# Shaping a minibinder against a DMP19 domain

A tryptophan stands out in the largely helical site studied here, among other nonpolar side chains and many acidic ones. The site belongs to a Bacteroidota protein containing the C-terminal domain of the DNA mimic DMP19.

The target sequence, possibly one domain of that protein: MTRDEAQDSWEKIVDLGFSYYNKLNREQRVWFNVEPLTTDGLWDHYINYGADKNADTIEDLEYLNFSSVANQLRKFNKTYFPNGVPEGPDARQEEFDKFDEDQLEEDIEKMDDRFWKVSDDLENALVEHINNTGIGK

The starting minibinder, 78 residues long: SLEELEKMSREELEDLLEELREELKEVKKELKEAEKEYPDDDPIVIALKEIVEELKEMIYYTFKVMYRKGWLGRKKRA

The predicted pose of the binder on its target:
């Protein structure tokens, strides 16, 4: 099935994930956490709401065999969030404000440029995951 | 309200999200300037902080609706 055909199931997963995240099963959680990366990239993950689930997202990327992307997030975290990735876009922005803006922008650009080279592969792996697990029905 | 957001088209939500983010940026600038001239308990500072929180809440729910509908666009950063 195509991603468009899975839309109704996606809406249910999003409603569940925003209200009761811990009730998502493993396969649903992978979809919930990874899909925004495929559309918006890794920087958006940190400046919007995706990084509220940063540790789980790293684990879910490993589950899909995308260790290279998981390691991009780990490396970024080691540099910019050595004490842990705080919850909320505002708290993350406050941490970013402590760093040189030009250096941060360079690191972001390198991270996303590398990610976009593999993002179509990740999206294909996600669609295959949806089909193999039956969560899109 | 969430009900109103769910009835909006993709283009309307994209435009709204962009407008809210731009407005948040502007109000944050106003708050930063006000904090240089007024104490934290000044009504101007309090009002600006309240507006910031309202804009963040609206952005969160707009994003949630777009997330739910699968309308997060594929726009690679230039």
């Amino acid at each position: 099935m195509t991603r468009d055909e899975a839309q109704d199931s996606w809406e249910k997963i999003v409603d569940l994930g925003f209200s009761y995240y811990n009730k998502l099963n493993r396969e649903q959680r992978v979809w919930f956490n990874v899909e925004p990366l495929t559309t918006d990239g890794l920087w958006d993950h940190y400046i919007n709401y995706g990084a509220d689930k940063n540790a789980d997202t790293i684990e879910d990327l490993e589950y899909l065999n995308f260790s290279s992307v998981a390691n991009q997030l780990r490396k970024f975290n080691k540099t910019y969030f050595p004490n842990g990735v705080p919850e909320g876009p505002d708290a993350r922005q406050e941490e970013f404000d402590k760093f040189d803006e030009d250096q941060l922008e360079e690191d972001i650009e390198k991270m996303d440029d590398r990610f976009w080279k593999v993002s179509d592969d990740l999206e294909n792996a996600l669609v295959e995951h949806i089909n193999n697990t039956g969560i899109g029905k | 309200s969430l009900e109103e957001l769910e009835k909006m088209s993709r283009e309307e939500l994209e435009d709204l999200l962009e407008e809210l983010r731009e407005e948040l940026k502007e109000v944050k600038k106003e708050l930063k300037e006000a904090e240089k001239e007024y104490p934290d308990d000044d009504p101007i500072v309090i009002a600006l902080k309240e507006i910031v929180e309202e804009l963040k809440e609206m952005i969160y729910y707009t994003f949630k609706v777009m997330y739910r509908k699968g309308w997060l666009g594929r726009k690679k950063r230039a």

Every structure and every effect on binding described here comes from computation, not experiment. Each step applies substitutions to the baseline, the best design so far, and is compared with it.

## The binder's helices and C-terminal loop

The predicted effect of K69H, in the binder's third helix, is that binding gets neither stronger nor weaker. Neither version has a reliable placement on the target, so there are no contacts to interpret. The starting design remains the baseline.

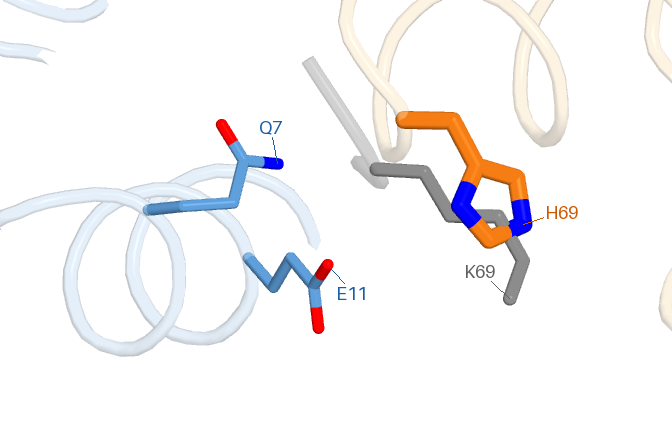
Binder K69H with target Q7 and E11; close-ups show the old side chain in gray, the new one in orange and target residues in blue. Only one of the repeated predictions is pictured each time, with dashes for its possible hydrogen bonds; the discussion ignores those that don't recur across predictions.

Relative to the baseline, K76I does not appreciably alter the predicted association. Trading a charge in the C-terminal loop for a branched hydrocarbon leaves the binder's position uncertain, and the substitution is dropped.

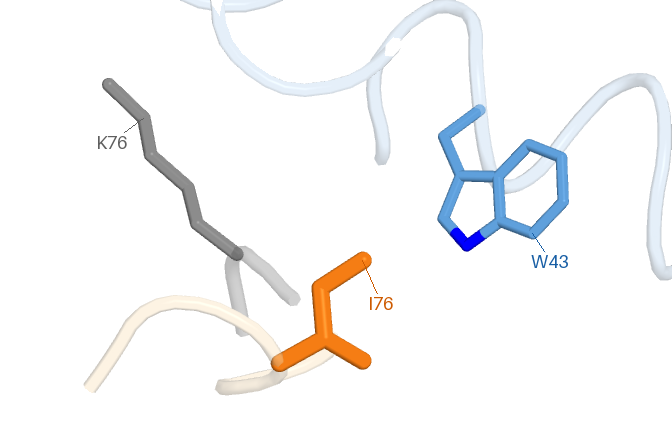
K76I with target W43, the old binder laid onto the new pose.

Were the binder to take on R74H, in the same loop, the expected result would be no real change in binding. The shorter, mostly neutral histidine brings no defined binding mode, so arginine stays.

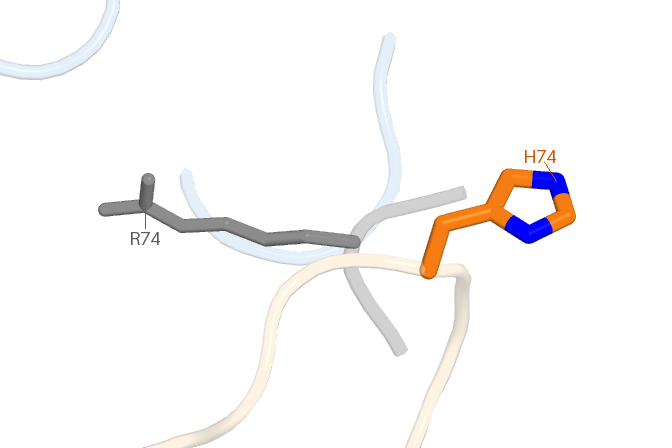
R74H, the old binder laid onto the new pose, with no target residue near enough to draw.

The variant combining E37R in the second helix with K76R in the loop is computed to bind about as well as the baseline. Extra positive charge might suit an acidic target, but here the complex stays unresolved. Neither substitution is kept.

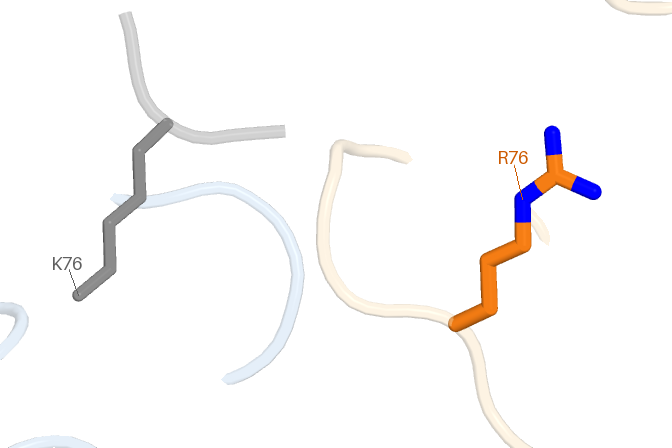
K76R, the old binder overlaid on the new pose, with no target residue in range.

With K56N in the third helix and R74Y in the loop, predicted binding persists essentially unchanged. Removing these positive charges also fails to settle the binder on the target, and the baseline stands.

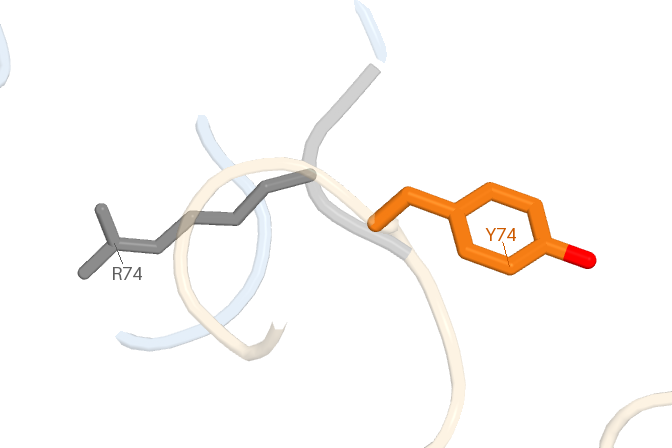
R74Y, the old binder overlaid on the new pose, with no target residue close by.

## The third helix and the surface around target W10

The predicted effect of pairing K56N with R68K, both in the third helix, is stronger binding. The binder now has a well-defined position. Its N56 hydrogen-bonds to target D90 and makes a backbone hydrogen bond with Y49. Its K68 lies against target E11, V14 and D15, forming a salt bridge with D15 and backbone hydrogen bonds with Q7 and W10. Neither substitution is tested alone, so the credit belongs to the pair, which enters the baseline.

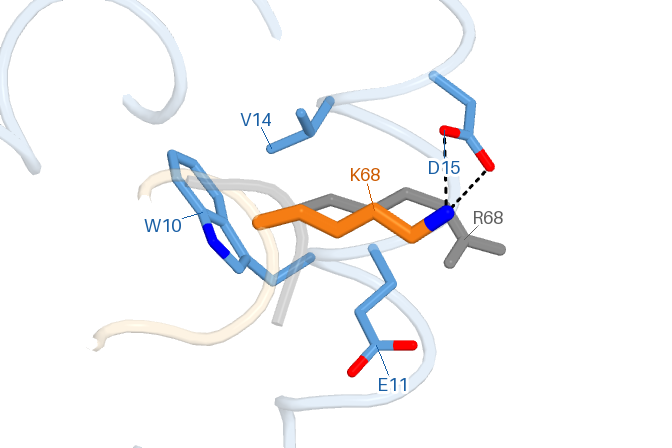
R68K with target W10, E11, V14 and D15.

Relative to this baseline, Y67P weakens the modelled association. The binder's tyrosine rests among target W10, V14, F18, F32 and P36, hydrogen-bonding to the backbone of F32 and, through its own backbone, to W10. With proline, the binder can no longer be placed reliably. Proline probably distorts the third helix as well as leaving this nonpolar patch uncovered, and it is discarded.

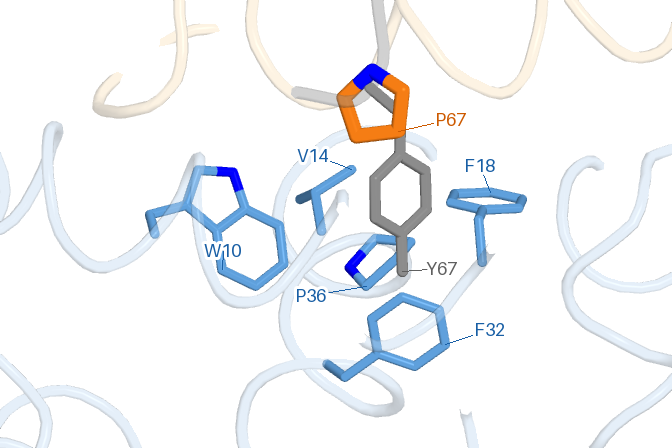
Y67P with target W10, V14, F18, F32 and P36.

Were the binder to take on Y67M, the predicted result would be a large improvement in binding. Methionine keeps the backbone bond to target W10 and the packing with W10, F18, F32 and P36, while giving up the hydrogen bond to F32. A flexible, nonpolar chain may fit this patch better than a rigid phenol. Elsewhere, binder Y60 gains a hydrogen bond to the backbone of target F18 and binder K64 settles against D15, although N56 loses its bond to target Y49 and L72 eases away from target D40. M67 is carried forward.

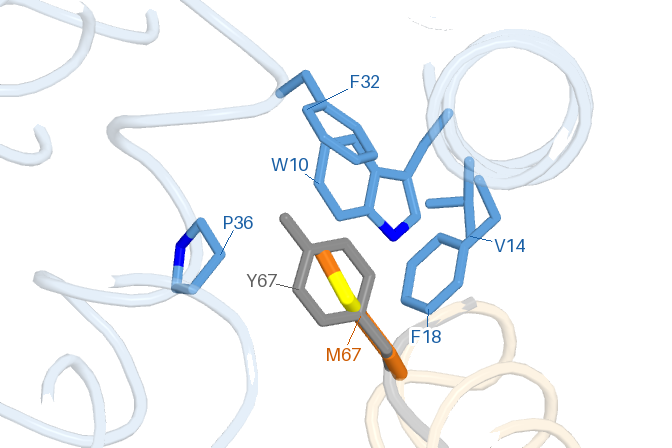
Y67M with target W10, V14, F18, F32 and P36.

## The region around target D40 and D44

The variant carrying R21L in the second helix and K75I in the loop is computed to bind worse than the baseline. Binder R21 hydrogen-bonds to target N48, whereas leucine finds no lasting partner. Binder K75 lies against target W116, hydrogen-bonds to S119 and forms a salt bridge with D120, whereas isoleucine only grazes D44. The binder also shifts. Lost polar contacts plausibly explain the decline, though the two effects cannot be separated. Both substitutions are dropped.

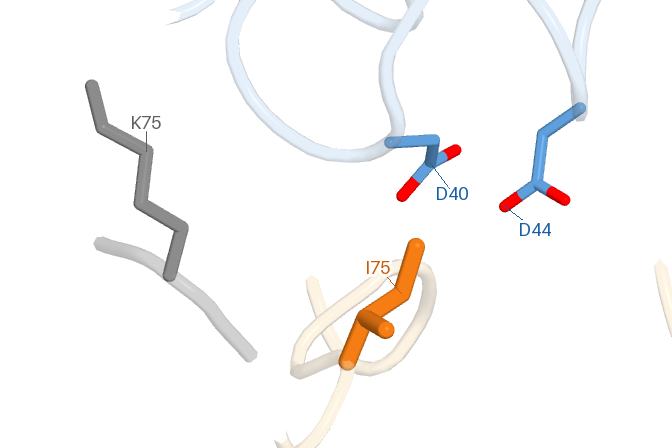
K75I with target D40 and D44, the old binder laid onto the new pose.

For the L72R variant, binding is predicted to improve. Leucine at this loop position scarcely reaches target D40, while arginine lies against it and forms salt bridges with both D40 and D44. The gain probably comes from giving these carboxylates a positive partner. R72 joins the baseline.

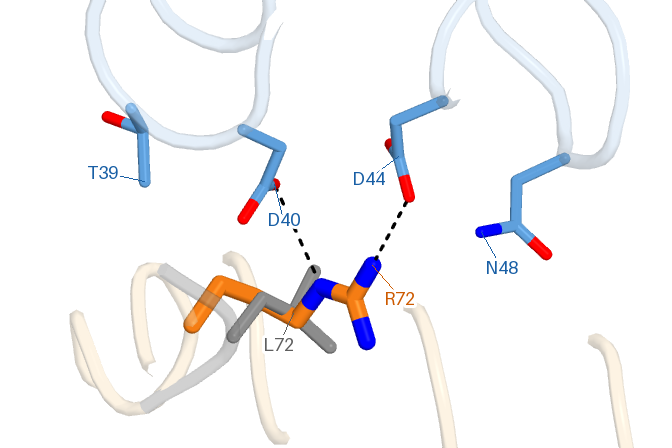
L72R with target T39, D40, D44 and N48.

## The surface from target Y49 to D15

The predicted effect of K28N with F63L is much weaker binding. In the second helix, K28 forms a salt bridge with target D90, which asparagine only brushes. In the third, leucine meets target N48 and Y49 as phenylalanine does, though it offers less surface. Binder Y60 also loses its backbone bond to Y49, while binder R74 gains one to target T39. Either substitution could be responsible, and neither is kept.

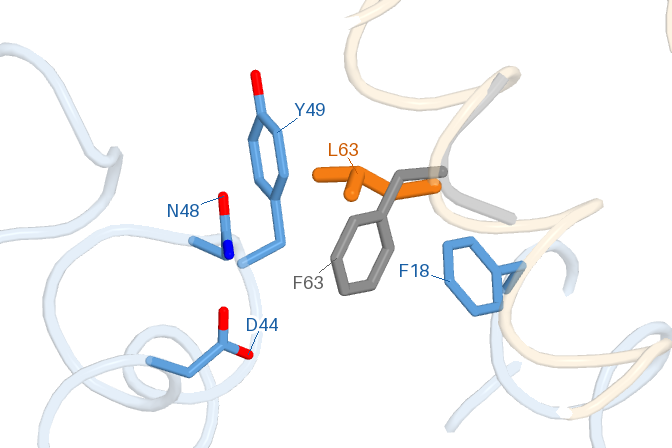
F63L with target F18, D44, N48 and Y49.

Relative to the baseline, K68D greatly weakens the predicted association. Lysine runs along target E11, V14 and D15 and pairs with the charge of D15; with aspartate, no dependable placement remains. Repulsion from E11 and D15 is a reasonable inference, and lysine stays.

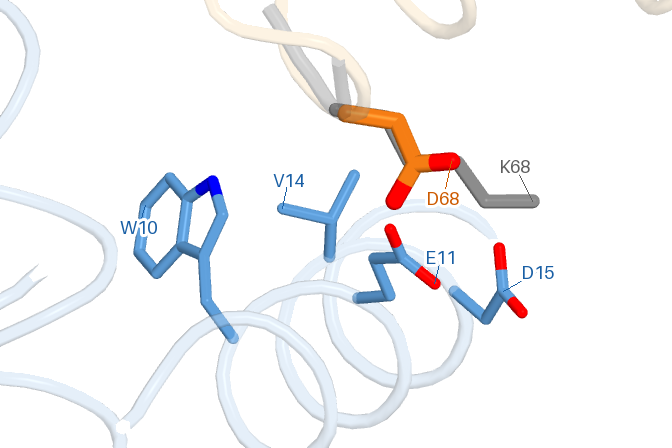
K68D with target W10, E11, V14 and D15.

Were the binder to take on I59R and R72K, the expected result would be improved binding. In the third helix, I59 hardly meets target Y49, whereas arginine lies against Y49 and P89, hydrogen-bonds to the backbone of I47 and forms a salt bridge with D90. The binder shifts, and its residue 72 exchanges the salt bridges to target D40 and D44 for contact with Q7.

Binder R10 now pairs with target D40, although binder E14 brings a like charge nearby, and binder R21 switches from target N48 to Q93. The contacts of R59 offer an appealing explanation, but this step does not isolate them. Both substitutions are carried forward.

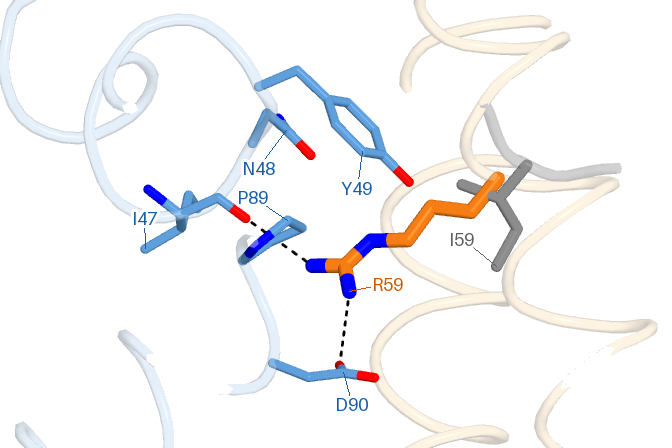
I59R with target I47, N48, Y49, P89 and D90.

The variant with K64W and M66V, both in the third helix, is computed to bind much like the baseline. Tryptophan preserves the lysine's packing with target D15 and F18 and replaces its salt bridge to D15 with a hydrogen bond. Valine loses the methionine's marginal contact with target D40, and binder R10 loses its salt bridge there. These changes may be minor or may offset one another. The baseline is retained.

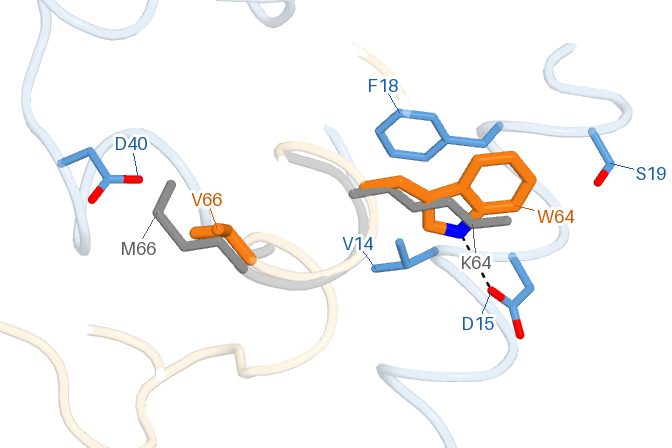
K64W and M66V with target V14, D15, F18, S19 and D40.

For the F63P variant, predicted binding deteriorates sharply. Phenylalanine spans target F18, N48 and Y49, while proline reaches only Y49. Binder K28 and N56 each lose a contact with target D90, and binder R21 returns from Q93 to N48. Reduced packing and a disturbed third helix probably both contribute, and F63 stays.

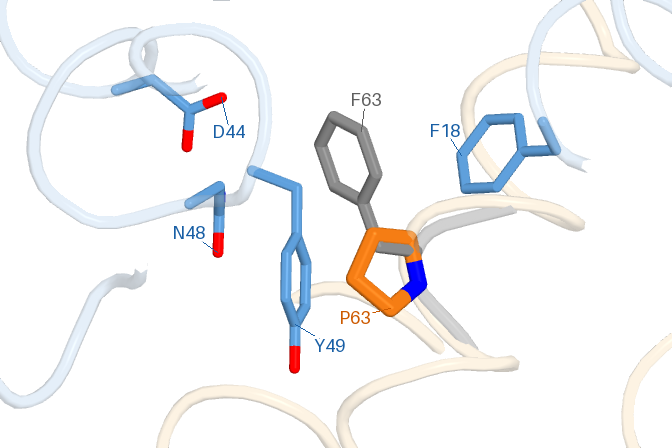
F63P with target F18, D44, N48 and Y49.

The expected effect of K68T is that binding gets neither stronger nor weaker. Threonine keeps the backbone bond to target Q7 and the contact with E11, but loses those with V14 and D15. The lysine's salt bridge therefore seems dispensable in this baseline, suggesting that the penalty for aspartate reflects more than its loss. Threonine is not adopted.

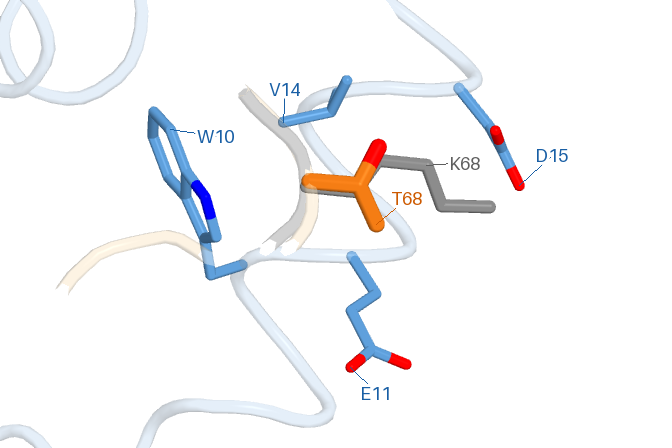
K68T with target W10, E11, V14 and D15.

## The interface as a whole

The best design carries K56N, I59R, Y67M, R68K and L72K. It has a confidently modelled interface and is predicted to bind far better than the start.

Its sequence: SLEELEKMSREELEDLLEELREELKEVKKELKEAEKEYPDDDPIVIALKEIVEELNEMRYYTFKVMMKKGWKGRKKRA

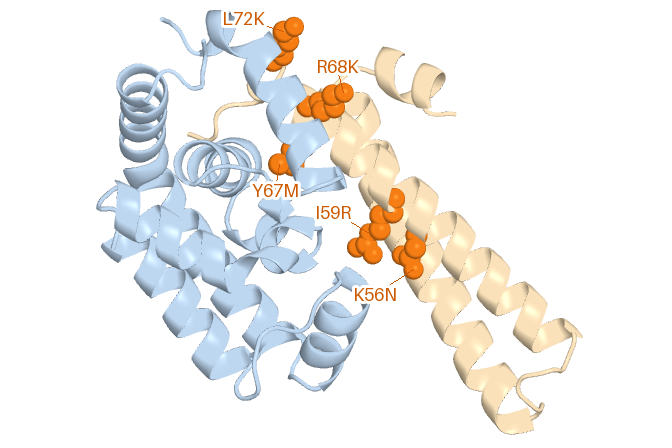
The whole final complex, with the target in pale blue, the binder in pale orange and side chains that differ from the start as orange spheres.

The predictions favor a nonpolar core presented by the binder's third helix. At position 67, flexible methionine is the preferred side chain of those tried against target W10, V14, F18, F32 and P36. Aromatic Y60 and F63 cover target F18 and Y49. In the loop, W71 also packs broadly, although no step tests it.

Around this core, they favor positive or hydrogen-bonding side chains facing the target's acids: binder K28, N56 and R59 at D90, R10 at D40, and R74 and K76 at E123. Support for these comes from paired substitutions or modelled contacts alone. Binder K64 and K68 pair with target D15, but variants with a neutral residue at either position fare similarly.

The predictions disfavor proline at binder positions 63 and 67 and a negative charge at 68. Less certainly, because the substitutions come in pairs, they also argue against shrinking F63 or removing the basic side chains at 21, 28 and 75.